A tryptophan on one strand of mitogillin, a ribonuclease from Aspergillus fumigatus, lies against a tyrosine of the 90-residue minibinder we start from. Mitogillin is our target.

Target sequence: ATWTCINQQLNPKTNKWEDKRLLYSQAKAESNSHHAPLSDGKTGSSYPHWFTNGYDGNGKLIKGRTPIKFGKADCDRPPKHSQNGMGKDDHYLLEFPTFPDGHDYKFDSKKPKEDPGPARVIYTYPNKVFCGIVAHQRGNQGDLRLCSH

Starting binder: LFRYYRNLSPEQRRRLRQFLRRIRRQEQQYQRQQGQQQRQQGQGDLADYIEQLFQEAERASGAEQRRLFRFLLEVLAGDGYYMNLADILQ

This is the structural model for those sequences.
């Protein structure tokens, strides 16, 4: 499947925010997640790490937050995330950079850290069930939105 | 990272304040470009919510202040500012 993400980037020449339409392959994003290390923020880049989806570690919704609905039970259930993650009984979501060309993010590089771009593949810990592709609404930080497919 | 409970140092609070100001300026620039109607659709606008929480935390004291800053950090981590928190908290 092809996923379409709308991401707004600031054009430095005009100082205006511009929409960018970015196309992602689901197969390539799944490949990115399969190649990602099983890690929760412990790599040189800090990717992958816990994608909270608006919940705290005990599965309670943080006030004012609206979880993304992925449409899969394994992806939509409230998380259990122990203090350090990676627990035997933990189940939660991970985020990892994904790119239109499908290359693997260089997760262990930190000088320089590869630019993660605006998009993330979202998948489950520990079983790496694919949930979807999300992208920052603007730039490479802040609000994440489910991309269309 | 954001799961460690610790009081923010004066320097960490300064970095957090500077970061929040930057986010707010970018949001204001975006809103001016897009006009007023797009702003109303932003109920739950993260930048405004985070600013409100920060101001509430700065006014509080003692255990309540620690609780509010901890909650603010949890909100930031859950909304795609995870890497920015690593920089702020170091």
């Amino acid at each position: 499947a092809t996923w379409t993400c709308i991401n707004q980037q600031l054009n430095p020449k005009t100082n205006k925010w511009e929409d960018k339409r970015l196309l992602y392959s689901q197969a390539k994003a799944e490949s990115n997640s399969h190649h990602a290390p099983l890690s929760d923020g412990k790599t040189g880049s800090s990717y992958p790490h816990w994608f909270t989806n608006g919940y705290d570690g005990n599965g309670k919704l943080i006030k004012g937050r609206t979880p993304i609905k992925f449409g899969k039970a394994d992806c939509d259930r409230p998380p259990k995330h122990s203090q350090n993650g990676m627990g035997k009984d933990d189940h939660y979501l991970l985020e990892f950079p994904t790119f239109p060309d499908g290359h693997d993010y260089k997760f262990d590089s930190k000088k320089p850290k590869e630019d993660p771009g605006p998009a993330r593949v979202i998948y489950t810990y520990p079983n790496k069930v694919f949930c979807g592709i999300v992208a920052h609404q603007r730039g490479n930080q802040g609000d994440l939105r489910l991309c269309s497919h | 990272l954001f799961r460690y409970y610790r009081n923010l140092s004066p320097e960490q609070r300064r970095r957090l304040r500077q970061f929040l100001r930057r986010i707010r300026r970018q949001e204001q620039q975006y809103q001016r470009q897009q006009g007023q109607q797009q702003r109303q659709q932003g109920q739950g606008d993260l930048a405004d919510y985070i600013e409100q929480l920060f101001q509430e935390a700065e006014r509080a004291s003692g255990a309540e202040q620690r609780r509010l800053f901890r909650f603010l950090l949890e909100v930031l981590a859950g909304d795609g500012y995870y890497m920015n928190l690593a920089d702020i908290l170091q």

Every structure and outcome here is a computed prediction, untested by experiment. Each candidate is made from, and compared with, the best design so far, called the reference.

## Candidate 1

Q: Does M83E+N84S weaken or strengthen the binder's predicted grip?

A: It strengthens it, and both substitutions are kept. In helix 4, M83 rests against target S46, Y47 and K113, whereas E83 hydrogen-bonds to Y47 and forms a salt bridge with K113. Binder D87 also pairs with that lysine, and S84 retains the hydrogen bond to target Q141. Charge pairing plausibly helps, but neither substitution is tested alone.

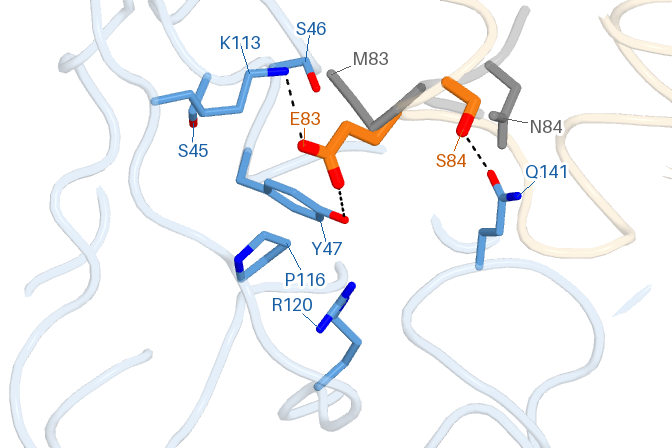
M83E+N84S near target Y47, K113 and Q141, with old side chains gray, new ones orange and target residues blue. Each close-up shows one of several predicted models, with close polar atoms joined by dashes; some don't hold up in repeat predictions, and the text doesn't count them.

## Candidate 2

Q: What is the effect of Y82R on modelled binding?

A: Negative. Either side chain in helix 4 meets target H49, but the binder shifts and its E83 loses target Y47. The aromatic ring may help seat this helix.

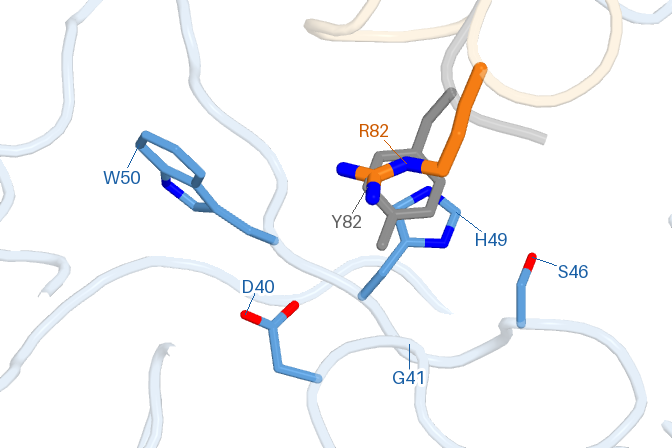
Y82R beside target S46, H49 and W50.

## Candidate 3

Q: Is D79S expected to make this a weaker binder?

A: No, a stronger one, and it becomes the reference. In helix 3, a salt bridge to target R65 and a backbone bond to target D143 give way to a hydrogen bond with R65. The backbone of binder G78 also reaches that arginine, so the smaller serine may let the helix settle better.

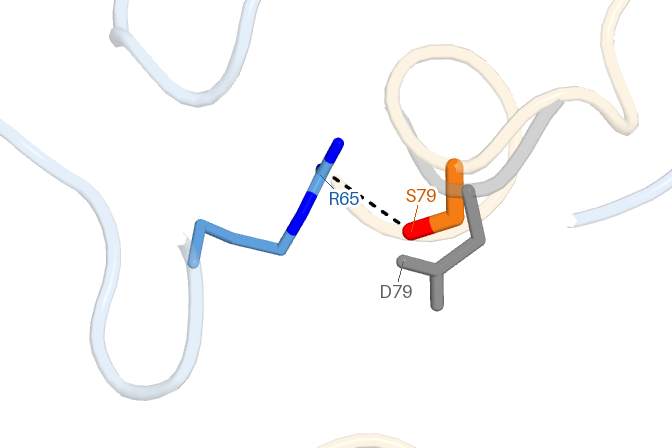
D79S beside target R65.

## Candidate 4

Q: Does Q29H loosen or tighten the computed grip?

A: Neither, it is essentially unchanged, so Q29 stays. Histidine in helix 1 keeps the hydrogen bond to the backbone of target N15 and adds packing against target L10 and N15. Lost bonds to target R65 may offset that gain.

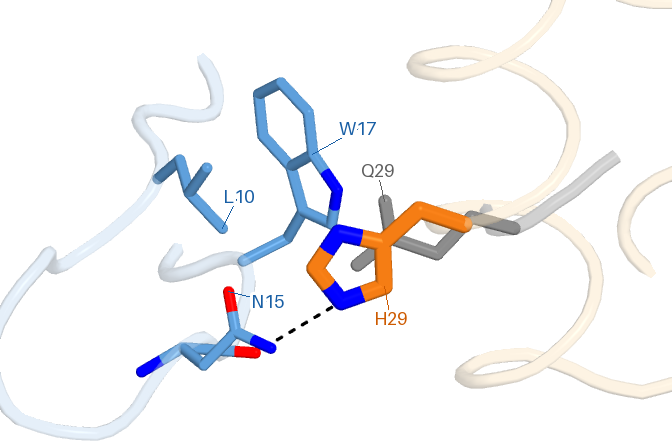
Q29H near target L10, N15 and W17.

## Candidate 5

Q: What is the predicted effect of E83Q on binding?

A: Negative. Glutamine has nearly the shape of glutamate but no charge, and it only grazes target Y47 and K113. The salt bridge and hydrogen bond both disappear, suggesting that charge holds this side chain in place.

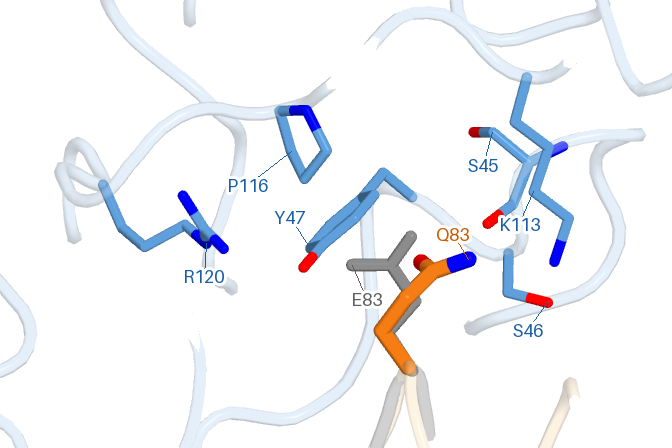
E83Q near target S45, Y47 and K113.

## Candidate 6

Q: Does Y30F+Y49L make for a weaker binder in the prediction?

A: Yes, weaker. In helix 1, F30 still lies against target Q8, W17 and R138, but lacks the hydroxyl that bonds to Q8. In helix 2, L49 gives up most of the tyrosine's contact with target K63. Either loss could be responsible.

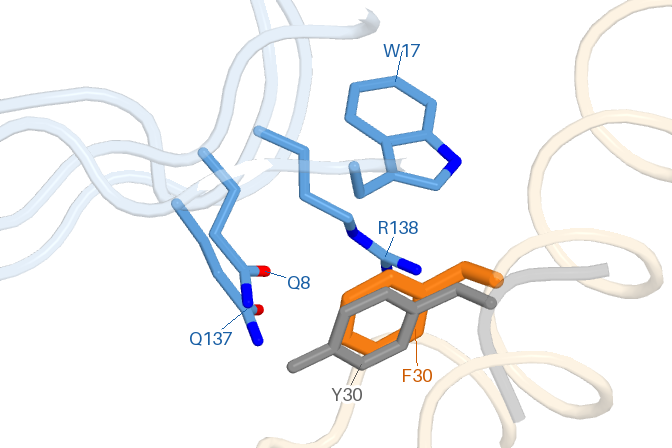
Y30F among target Q8, W17 and R138.

## Candidate 7

Q: Would you expect Q29N to weaken or strengthen the modelled grip?

A: It weakens it. Asparagine, one carbon shorter, loses the bond to the backbone of target N15, and binder Y30 loses target Q8. Since glutamine and histidine both make the N15 bond, reach may be what matters.

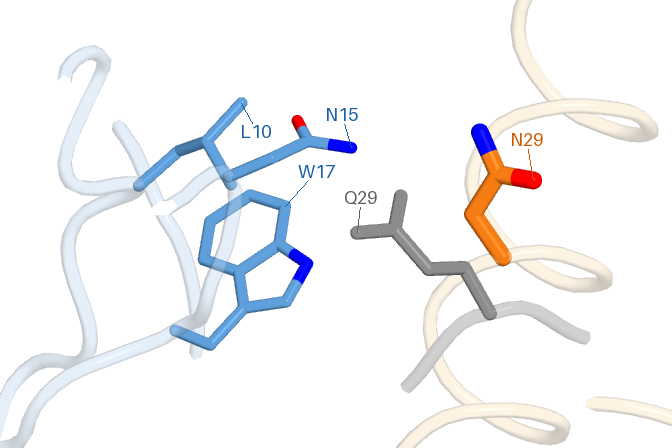
Q29N near target L10, N15 and W17.

## Candidate 8

Q: What effect does Q26I have on computed binding?

A: Neutral, and it is not kept. Isoleucine in helix 1 settles against target W17, which glutamine only brushes. A nonpolar side chain suits that ring, but binder G78 loses its bond to target R65, perhaps cancelling the benefit.

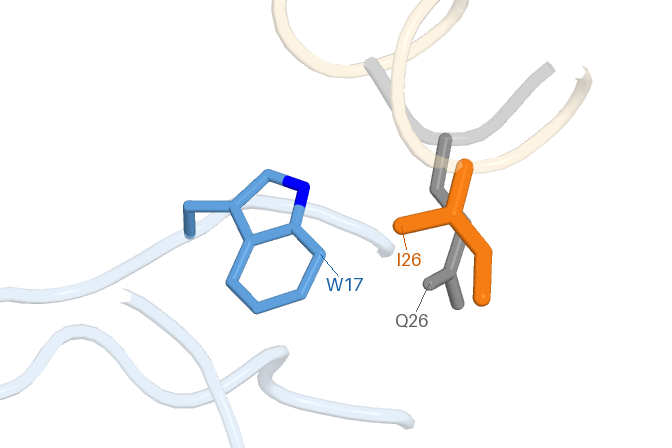
Q26I beside target W17.

## Candidate 9

Q: Is the binder predicted to be weaker with E83F?

A: Yes, far weaker. Phenylalanine touches target Y47, K113 and P116, yet cannot supply glutamate's hydrogen bond or salt bridge. Together with the glutamine result, this suggests that the site prefers negative charge to bulk.

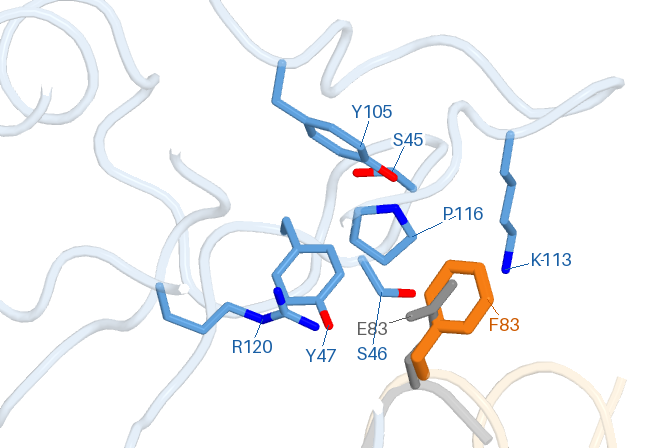
E83F among target Y47, K113 and P116.

## Candidate 10

Q: Does Q43A strengthen or weaken the expected grip?

A: Neither, so the reference stands. Q43 in helix 2 scarcely reaches target D143, and alanine makes no lasting contact, so there is probably little to lose.

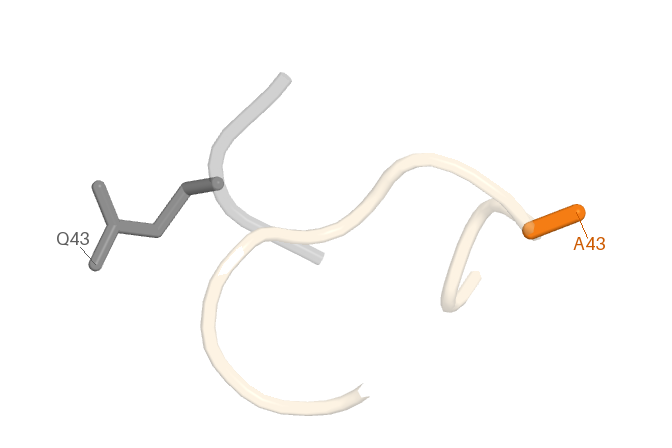
Q43A, with the old binder laid onto the new pose and no target residue close enough to draw.

## Candidate 11

Q: What is the effect of L46R on predicted binding?

A: Positive, and it is carried forward. Leucine in helix 2 only skims target R65, whereas arginine forms a salt bridge with target D143. That pairing apparently outweighs both the like charge of nearby R65 and the loss of its bond to binder S79.

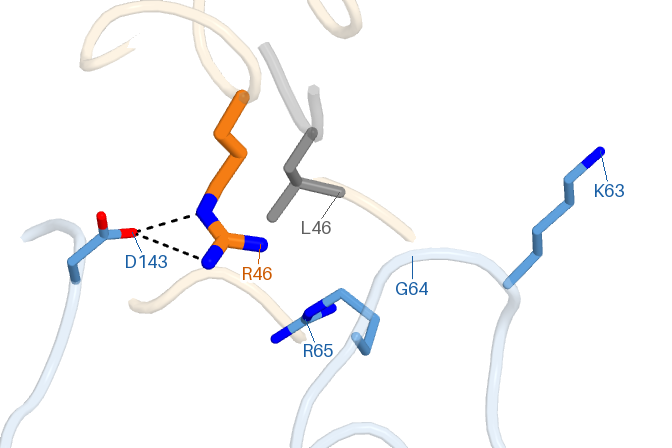
L46R near target R65 and D143.

## Candidate 12

Q: Does D87R make this a weaker binder, as modelled?

A: Yes, much weaker. Aspartate in helix 4 pairs with target K113, while arginine finds no stable partner. Reversing the charge probably turns attraction into repulsion.

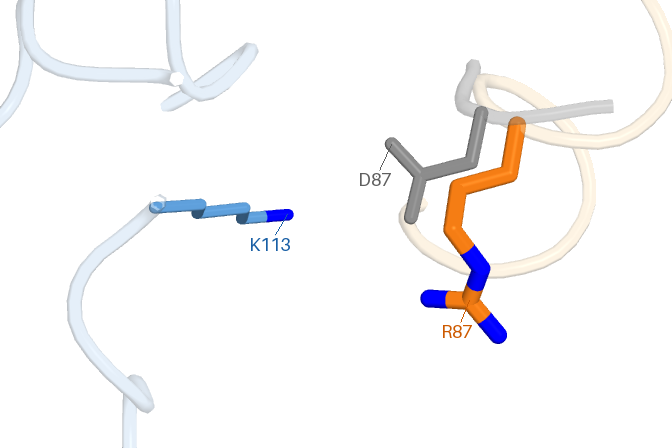
D87R near target K113.

## Candidate 13

Q: Is the computed grip looser or tighter with R3N?

A: Neither, it is about the same, and R3 stays. This loop position trades packing against target Q83 for a hydrogen bond to target N84. Its partners vary between candidates, which suggests a loosely held end of the chain.

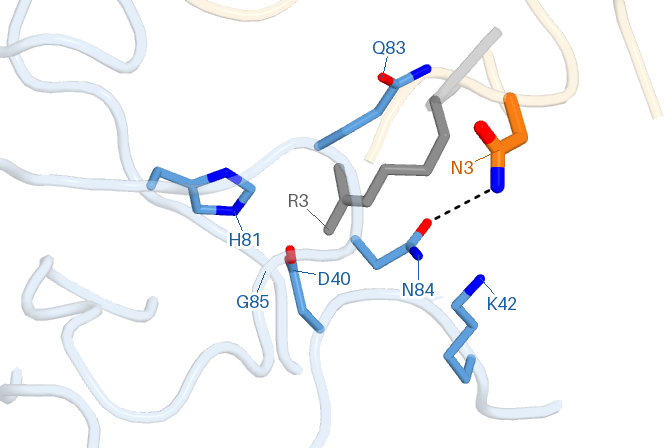
R3N near target H81, Q83 and N84.

## Candidate 14

Q: How would you sum up the effect of Y4T on modelled binding?

A: Neutral, so it is left behind. Threonine touches target Q83, where tyrosine has no consistent contact, but binder R3 lets go of that same residue. The loop may simply be exchanging one contact for another.

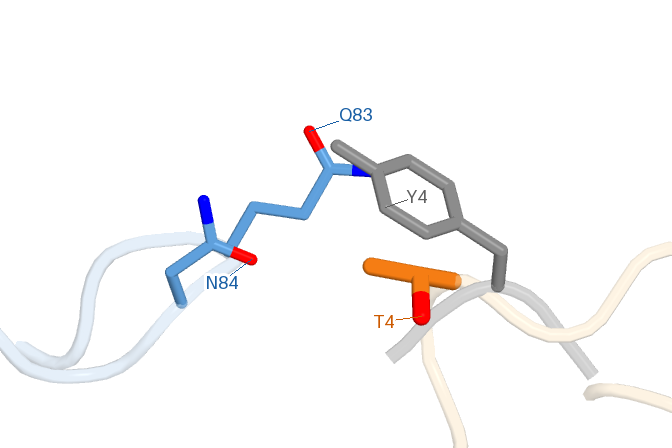
Y4T beside target Q83 and N84.

## Candidate 15

Q: Does E74L give a weaker predicted binder?

A: No, a stronger one, and it is kept. Glutamate in helix 3 has no regular partner, while leucine nestles against target W50, D56 and I62. Binder F2 also meets W50. Covering this largely nonpolar patch is the likely benefit, despite the bonds lost by binder Q29.

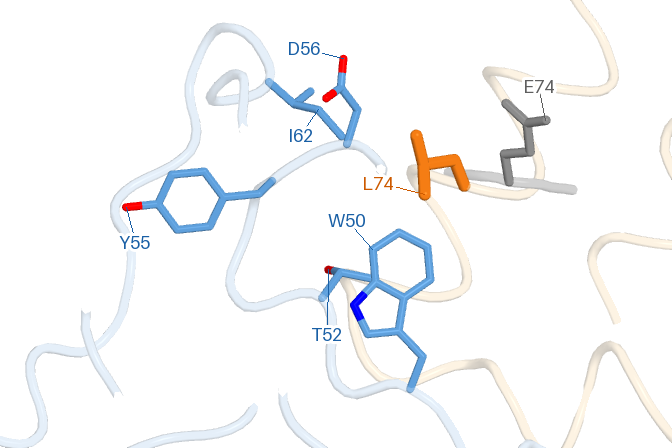
E74L among target W50, D56 and I62.

## What the target wants

The best design is candidate 15, which carries L46R+E74L+D79S+M83E+N84S. It is predicted to bind far better than the start, with a confidently modelled interface.

Final binder: LFRYYRNLSPEQRRRLRQFLRRIRRQEQQYQRQQGQQQRQQGQGDRADYIEQLFQEAERASGAEQRRLFRFLLLVLAGSGYYESLADILQ

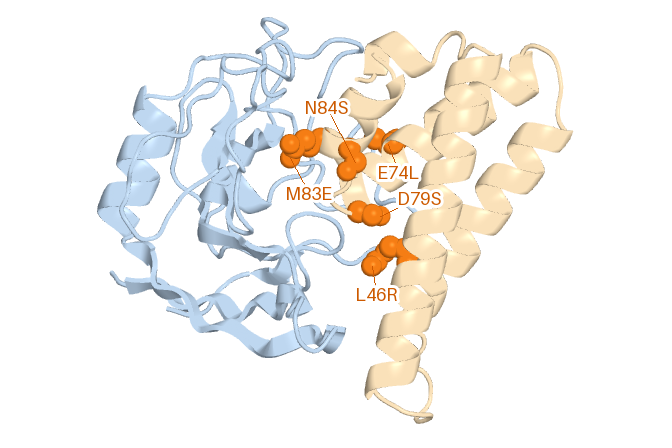
The final complex, with the target pale blue, the binder pale orange and side chains that differ from the start as orange spheres.

The predictions favor acidic side chains at binder positions 83 and 87, facing target K113, and arginine at 46, facing target D143. They favor leucine at 74 against target W50 and I62, with binder F71 alongside. Serine is preferred to aspartate at 79, where the final binder's backbone bonds to target R65, D143 and G142 through positions 78 to 80.

They also favor keeping binder Y82 against target H49, and a side chain at 29 longer than asparagine, although that position's contact is absent from the final model. Binder Y30 and S84 hydrogen-bond to target Q8 and Q141 respectively, but neither is tested alone.

Above all, the predictions argue against phenylalanine at 83 and arginine at 87, and even the similarly shaped glutamine at 83 is a loss. New contacts at binder positions 3, 4 and 26 bring no computed gain, so touching the target is not enough in itself.